Engineer: A glutamate on one of the target's helices faces a lysine from our nanobody. The target is a helix-hairpin-helix DNA-binding motif class 1 domain-containing protein from Myxococcia, possibly just one domain of it.

Target sequence: MKRLFVHLLLAMSALQALPAGAVDGRVGLLDQGPPSVTQDPRININQAPPEELVKLPGIGPSRAEAIVAEREKRRFRRIEDIIRVPGIGRKTFGRIRHSIRVR

Starting nanobody: QVQLAESGGGLVQAGGSLRLSCAASGRSIENYIMGWFRQAPGKERDFVAGIIMRSGSTYYADSVKGRFTITRDNYKNTLYLQMDSLKPEDTAVYYCKGSNLGRSPSESDPVWGQGTLVTVSS

Modelled complex:
């Protein structure tokens, strides 16, 4: 009986060595996936690759590369700063403003 | 992990030329945006030139357009900066920078070289 408890506790401990997150996303504290942008649907304009940036309305391959080049020169501090990118004006910003973030 | 090493700095007269090199090691930089930055004494580090390695698209600060040329050698995993028509205002420590445009935000953290000093005398 005591050996059974020790084996059971070790098995439960090993099983609970973080696979308590084995149930996908629905069990209590398991909503704490990696702290991060993975839970945020908005595109981070300081980090996203060109392949993600082209998903934004009005942002083709040329504008996506211009975003990457511009953020390399100086990071965007606010989402409005994207207007400084050649080919991105107030109209395009209005279309994307709710889909982008800087952090 | 990518490591960057600059070379080619030195003393040159105004109007002269230098070629800087940035050798990358550790892994391929084909998915990177690579660039040159410079820092003059008492000033912040400023962008000079950049290249998106996959597309080959190049970008320049206004102050160096027409005088500086950024190029790459994929075989040597190396980035170059050809600096022509040098001015005393170009005197600075030049740094190579790489940022991975890959899959993960943590992999997008920039990597910097150690810097190479360029002195342009009048």
């Amino acid at each position: 009986m005591k050996r059974l408890f020790v084996h059971l506790l070790l098995a439960m401990s090993a099983l609970q060595a973080l696979p308590a997150g084995a149930v996908d996303g629905r069990v209590g504290l398991l909503d704490q996936g990696p702290p991060s942008v993975t839970q945020d649907p908005r595109i981070n304009i300081n980090q996203a690759p060109p392949e993600e940036l082209v998903k934004l309305p009005g942002i083709g391959p040329s504008r996506a590369e211009a975003i990457v080049a511009e953020r390399e020169k100086r990071r965007f501090r606010r989402i409005e700063d994207i207007i400084r990118v050649p080919g991105i004006g107030r109209k395009t910003f209005g279309r994307i403003r709710h889909s982008i973030r800087v952090r | 992990q990518v490591q960057l090493a600059e070379s080619g700095g030195g003393l040159v007269q105004a109007g002269g030329s230098l070629r800087l090199s940035c050798a990358a090691s550790g892994r391929s930089i084909e998915n990177y945006i690579m660039g040159w930055f410079r820092q003059a004494p008492g000033k912040e580090r400023d962008f000079v030139a950049g290249i998106i390695m996959r597309s080959g698209s190049t970008y320049y600060a206004d102050s160096v357009k027409g005088r500086f040329t950024i190029t790459r050698d994929n075989y040597k995993n190396t980035l170059y900066l050809q600096m022509d028509s040098l001015k005393p205002e170009d005197t600075a420590v030049y740094y190579c920078k790489g940022s991975n445009l890959g899959r993960s935000p943590s992999e997008s953290d920039p990597v910097w070289g150690q810097g190479t000093l360029v002195t342009v005398s009048s």

Numbering sequentially along each chain, how do they meet?

Analyst: All structures and binding outcomes here are computed, with no measured affinities behind them. That glutamate, target Glu72, forms a salt bridge with Lys97 in the binder's CDR3. Ile33 in CDR1 rests against target Val68 and Glu72, and framework Phe47 against target Lys73. CDR2 gathers around target Glu65 and Ala69. Each design is compared with the parent sequence, the best one so far.

Engineer: Gly102 in CDR3 only grazes target Pro49. Does G102T outperform the parent sequence at binding?

Analyst: No, they are predicted to perform alike. The threonine finds no lasting partner on the target, so the parent stays.

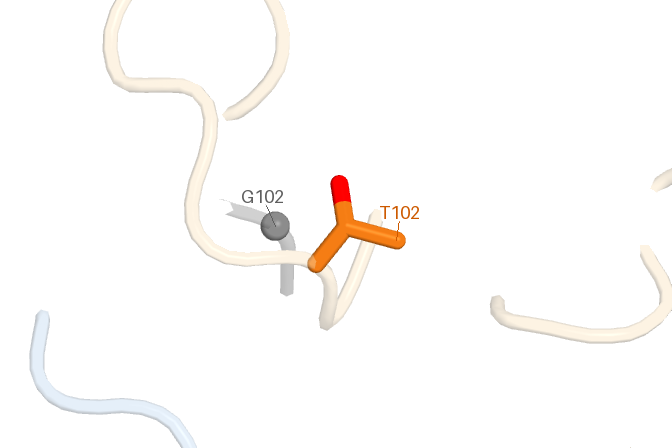
G102T, with no target residue near enough to draw; close-ups show old side chains in gray, new ones in orange and target residues in blue. Throughout, dashed lines are the polar contacts of just the one model drawn; the discussion ignores those that don't recur across predictions.

Engineer: Ile52 in CDR2 lies against target Glu65, and Leu101 in CDR3 against target Val68. Do I52V, L101H and G102R together improve binding, or are they a liability?

Analyst: They're a large predicted liability and are dropped. The binder has no reliable placement. A polar histidine may suit Val68 poorly, but the three effects can't be separated.

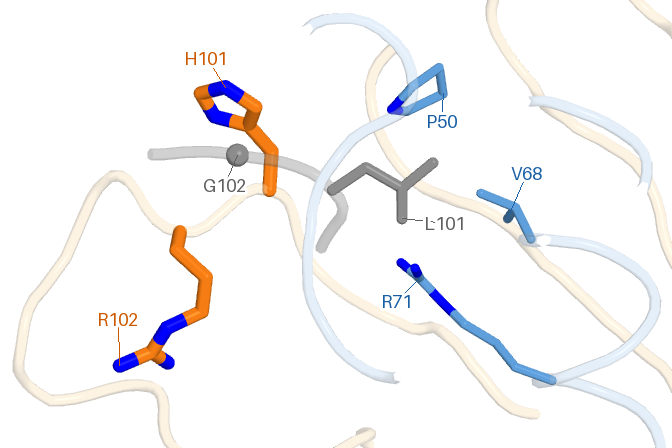
L101H and G102R overlaid on the parent pose, near target Pro50, Val68 and Arg71.

Engineer: Asp109 in CDR3 has no stable contact with the target. Would D109K leave the nanobody binding any differently?

Analyst: Yes, more weakly in the prediction, so the parent stands. The pose becomes uncertain, which the contacts don't explain.

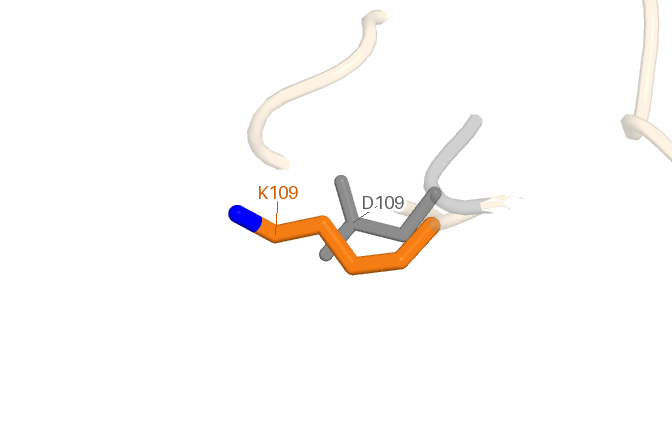
D109K overlaid on the parent pose, with no target residue near enough to draw.

Engineer: Tyr59 in CDR2 covers target Ala69, and Pro105 in CDR3 brushes target Gln47. Estimate whether I52Y, Y59R and P105F together improve, impair or maintain binding.

Analyst: They likely impair it severely and are discarded. No convincing complex emerges. Arginine may be a poor cover for a small nonpolar alanine, though either new ring could also interfere.

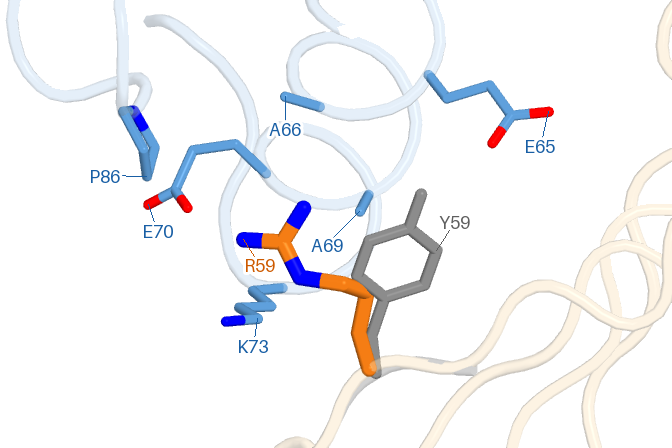
Y59R overlaid on the parent pose, near target Glu65, Ala66, Ala69 and Lys73.

Engineer: Ser99 in CDR3 just reaches target Glu72. Does a design with S99R, P105T and D109K outperform the parent?

Analyst: Yes, it is predicted to, and it becomes the parent sequence. Arg99 lies along Glu72 and forms a salt bridge, giving that carboxylate a second positive partner. Thr105 only skims Gln47, and Lys109 has no steady partner. The bridge is a plausible cause, especially since D109K alone was unfavorable, but it isn't isolated here.

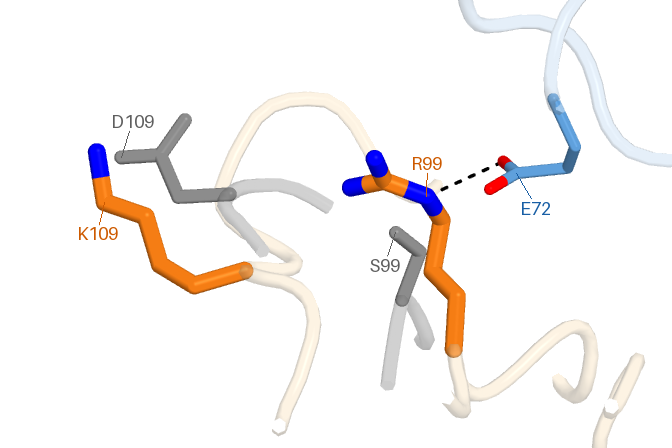
S99R and D109K, with target Glu72.

Engineer: Does L101I, at the CDR3 leucine touching target Val68, improve binding, or is it a liability?

Analyst: It improves predicted binding and is carried forward. Ile101 keeps Val68 and adds target Pro50. Branching closer to the backbone probably fits this nonpolar patch better. The gain comes despite binder Arg99 now sitting near the like charge of target Arg75.

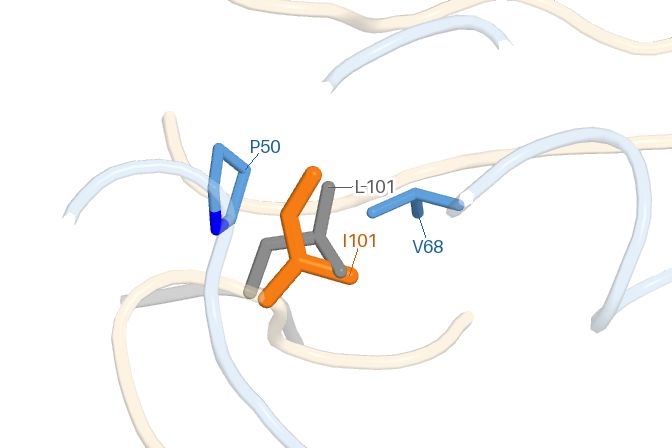
L101I, with target Pro50 and Val68.

Engineer: Ile52 contacts target Glu65, and Arg99 bridges to target Glu72 near Arg75. Would I52Y with R99Q change binding?

Analyst: Yes, it is expected to be much weaker, and the parent stays. There is no dependable pose. Neutral glutamine can't form the salt bridge, and tyrosine may crowd CDR2, so either could contribute.

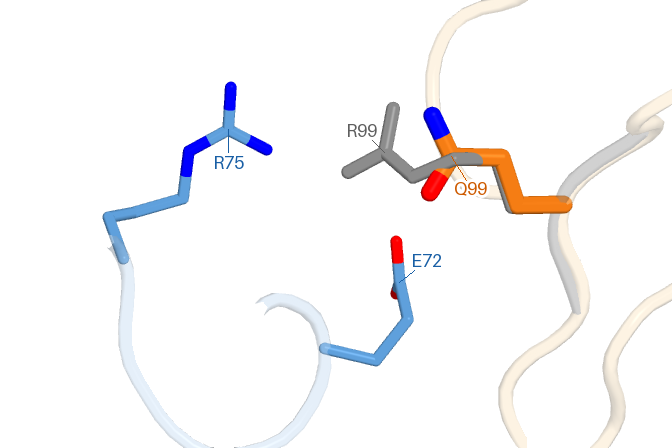
R99Q overlaid on the parent pose, with target Glu72 and Arg75.

Engineer: Ser55 in CDR2 hydrogen-bonds to target Glu65. Estimate the effect of S55P together with R99I, at the arginine paired with Glu72.

Analyst: They likely impair binding badly and aren't kept. The binder's position is unresolved. Proline lacks the hydroxyl and isoleucine lacks the charge, so both target glutamates would lose a polar partner.

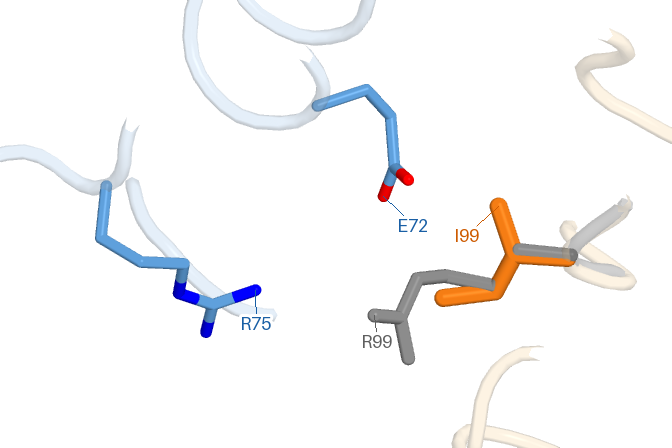
R99I overlaid on the parent pose, with target Glu72 and Arg75.

Engineer: Glu30 in CDR1 makes no steady target contact, and Arg103 in CDR3 grazes target Pro49. Does E30D with R103V outperform the parent?

Analyst: Yes, in the prediction it does, and both enter the parent sequence. Asp30 stays out of contact, Val103 lightly touches target Gln47 and Pro49, and Arg99 is no longer close to target Arg75. Less charge repulsion might help, but these small contact changes don't establish a cause or single out either substitution.

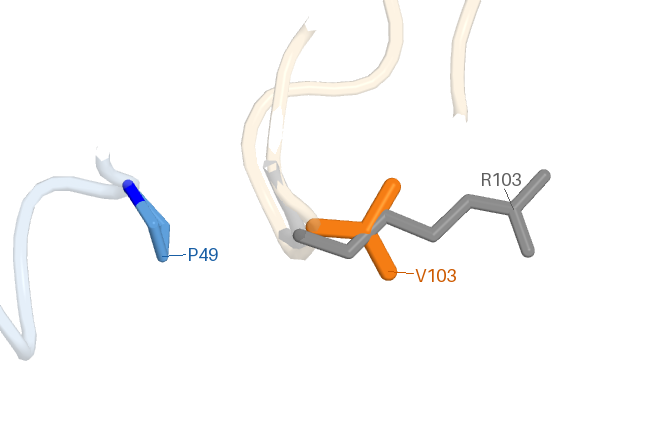
R103V, with target Pro49.

Engineer: Tyr59 now covers target Ala66 and Ala69, while Val103 skims Gln47 and Pro49. Are Y59W and V103A an improvement or a liability?

Analyst: A large predicted liability, so both are dropped. Trp59 contacts target Glu65 and Ala69 but loses Ala66, and Ala103 brushes target Pro49 and Glu51. Binder Thr105 loses the hold it has in the parent on target Asn46 and Gln47, and Arg99 nears target Arg75 again. The larger ring or the smaller CDR3 residue may shift the whole fit.

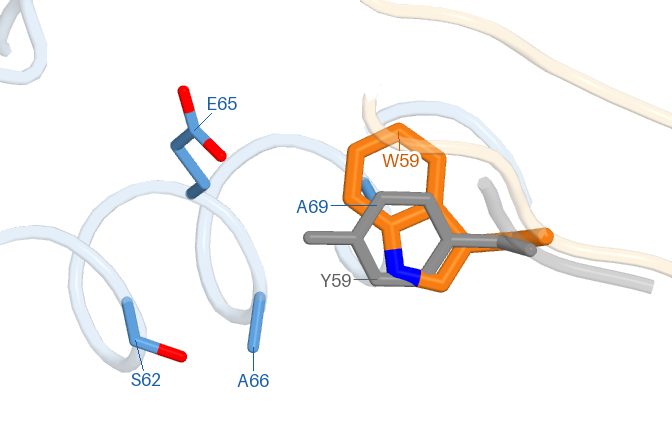
Y59W, with target Ser62, Glu65, Ala66 and Ala69.

Engineer: Would Y59M alone, replacing that same tyrosine over the two alanines, make the nanobody bind any differently?

Analyst: Yes, far more weakly as modelled, so Tyr59 stays. Methionine keeps target Ala69 but loses Ala66. Alanines leave a shallow surface on a helix, and tyrosine's flat ring seems to span it in a way that neither methionine nor the larger tryptophan reproduces.

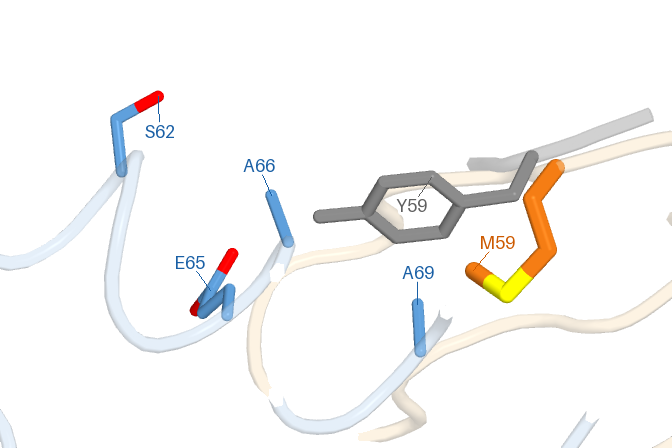
Y59M, with target Ser62, Glu65, Ala66 and Ala69.

Engineer: Ser106 in CDR3 brushes target Gln47. Estimate the effect of S106Q with I52H and R99F, which replace partners of target Glu65 and Glu72.

Analyst: They likely impair binding greatly, and the parent remains. No trustworthy pose is found. Phenylalanine offers Glu72 no countercharge, though the other substitutions may share responsibility.

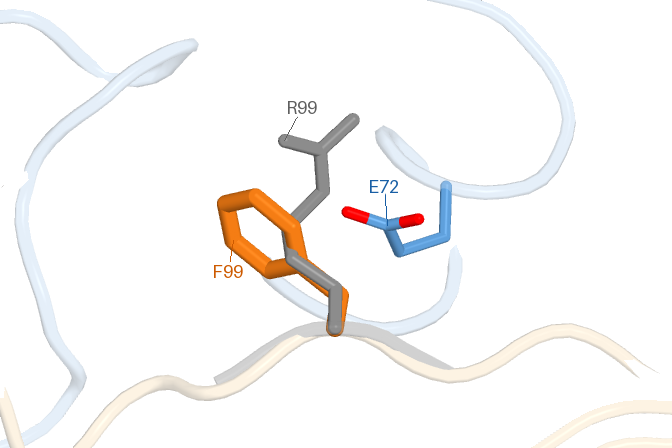
R99F overlaid on the parent pose, with target Glu72.

Engineer: Does I52S alone, at the isoleucine against target Glu65, outperform the parent?

Analyst: No, they are predicted to perform alike, and Ile52 is retained. Ser52 hydrogen-bonds to Glu65 while binder Ser57 loses its own bond there. Binder Phe37 gains contact with target Lys73, and Lys97 bonds to the backbone of target Glu72. Trading one hydroxyl partner for another may explain the even result.

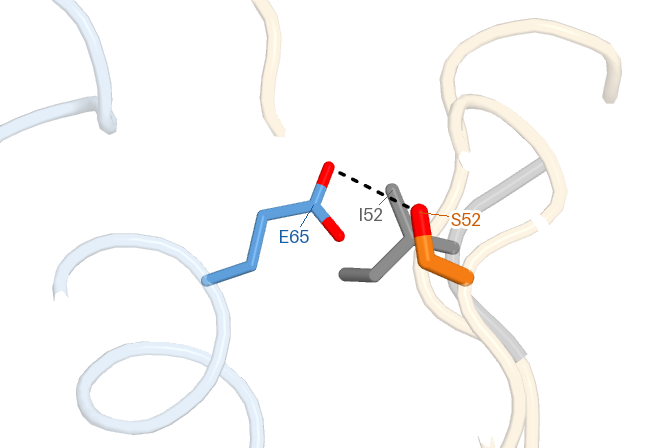
I52S, with target Glu65.

Engineer: Does S106R, at the serine grazing target Gln47, improve binding, or is it a liability?

Analyst: Neither; it's predicted to be neutral and isn't adopted. Arginine lies more fully against Gln47 but forms no salt bridge. Ordering such a flexible side chain may cost what the contact gains.

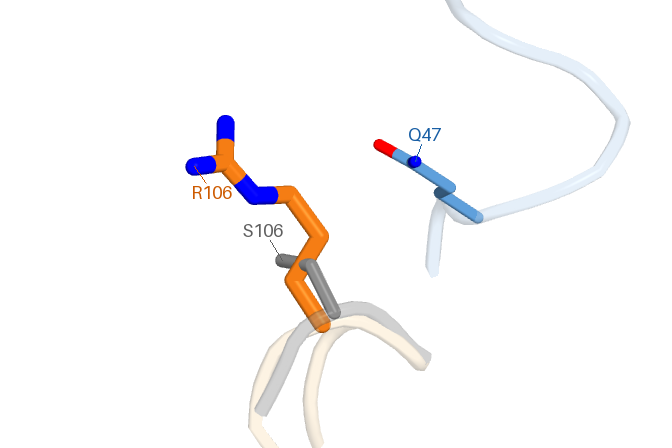
S106R, with target Gln47.

Engineer: Thr105 in CDR3 hydrogen-bonds to the backbone of target Asn46, rests against Gln47 and shares a backbone hydrogen bond with it. Would T105V, with I52M beside target Glu65, change binding?

Analyst: No, essentially no change is expected, so the parent stays. Valine, lacking the hydroxyl, loses the Asn46 bond but keeps both Gln47 interactions. Binder Ser106 gains hydrogen bonds to Gln47, and Met52 reaches target Val68 and Ala69 as well as Glu65. Those gains may offset the loss.

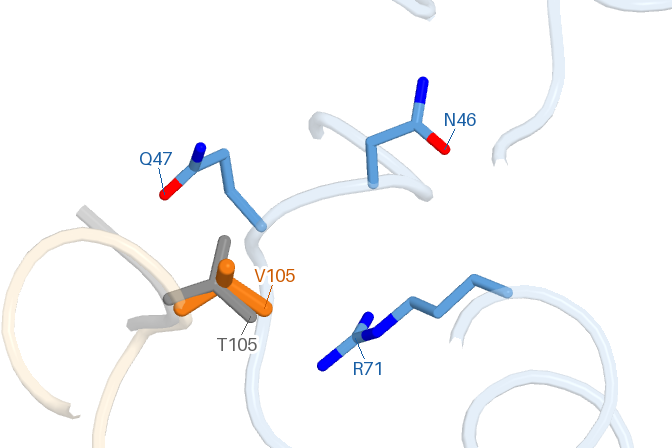
T105V, with target Asn46, Gln47 and Arg71.

Engineer: Estimate whether R99S, returning the arginine that bridges to target Glu72 to serine, improves, impairs or maintains binding.

Analyst: It likely impairs it, and Arg99 stays. Serine hardly reaches Glu72. Binder Ile33 also loses target Ala69, Tyr59 loses Ala66, and Thr105 loses its Asn46 bond. This substitution isolates the arginine's contribution, and suggests that its salt bridge steadies the wider interface.

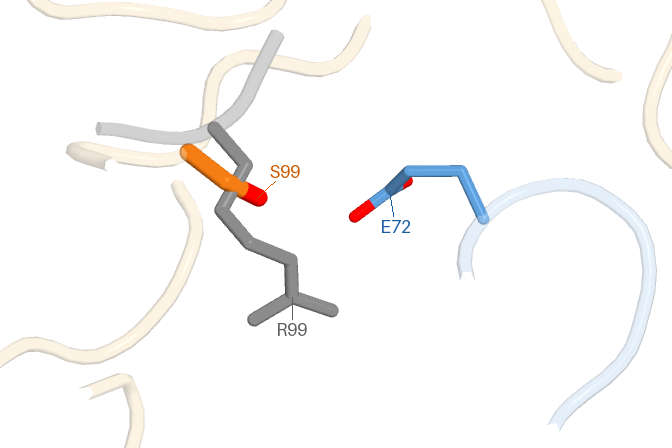
R99S, with target Glu72.

Engineer: Ile52 contacts target Glu65, Gly102 skims target Pro49 and Glu51, and Ser106 skims Gln47. Does a design with I52R, G102I and S106H outperform the parent?

Analyst: No, it is predicted to underperform by a wide margin and is discarded. It has no credible pose. Arginine could in principle pair with Glu65, but may be too large here, and the CDR3 substitutions leave the cause open.

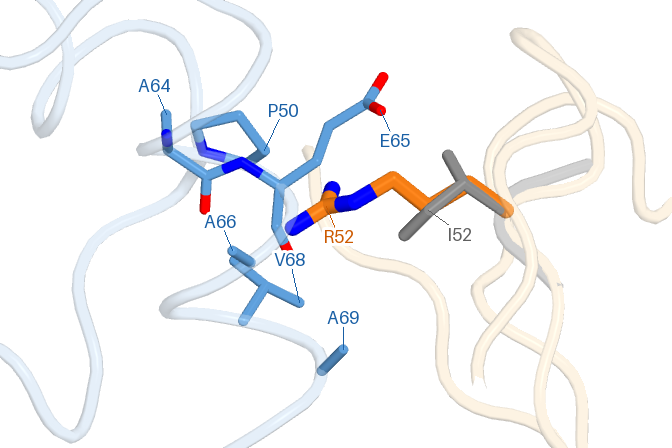
I52R overlaid on the parent pose, near target Glu65, Val68 and Ala69.

Engineer: Which design is best overall?

Analyst: The one carrying E30D, S99R, L101I, R103V, P105T and D109K. Its predicted binding is far better than the starting nanobody's, and its interface is modelled with confidence.

Final sequence: QVQLAESGGGLVQAGGSLRLSCAASGRSIDNYIMGWFRQAPGKERDFVAGIIMRSGSTYYADSVKGRFTITRDNYKNTLYLQMDSLKPEDTAVYYCKGRNIGVSTSESKPVWGQGTLVTVSS

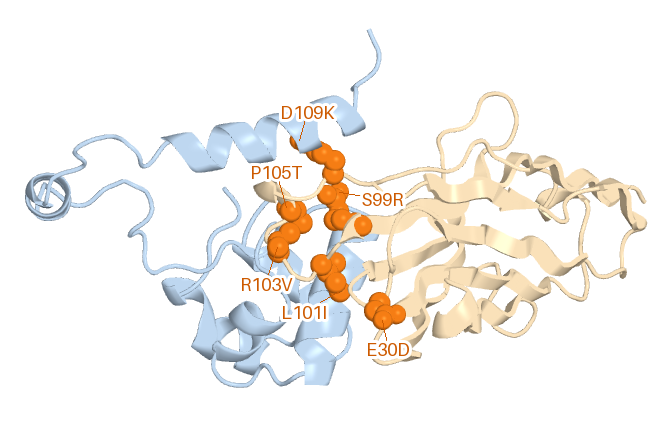
The final complex, with the target pale blue, the binder pale orange and side chains that differ from the start as orange spheres.

Engineer: What does this target want from a binder?

Analyst: The predictions favor two positive partners for target Glu72, binder Lys97 and Arg99. They favor nonpolar cover beside that charge: Ile101 across target Pro50 and Val68, and Tyr59 across target Ala66 and Ala69. Binder Ile33 and Phe47 add packing, though neither is varied here. Target Glu65 takes hydroxyls from binder Ser55 and Ser57, while the target's Asn46 and Gln47 loop offers backbone hydrogen bonds to Thr105.

Binder position 52 tolerates serine, and methionine alongside T105V. The valine, tyrosine, histidine and arginine there appear only in unfavorable combinations, so their own effects are unknown. Threonine at 102 or arginine at 106 brings no predicted gain. Above all, the predictions argue against removing the positive charge at 99 or giving up the tyrosine that spans the two alanines.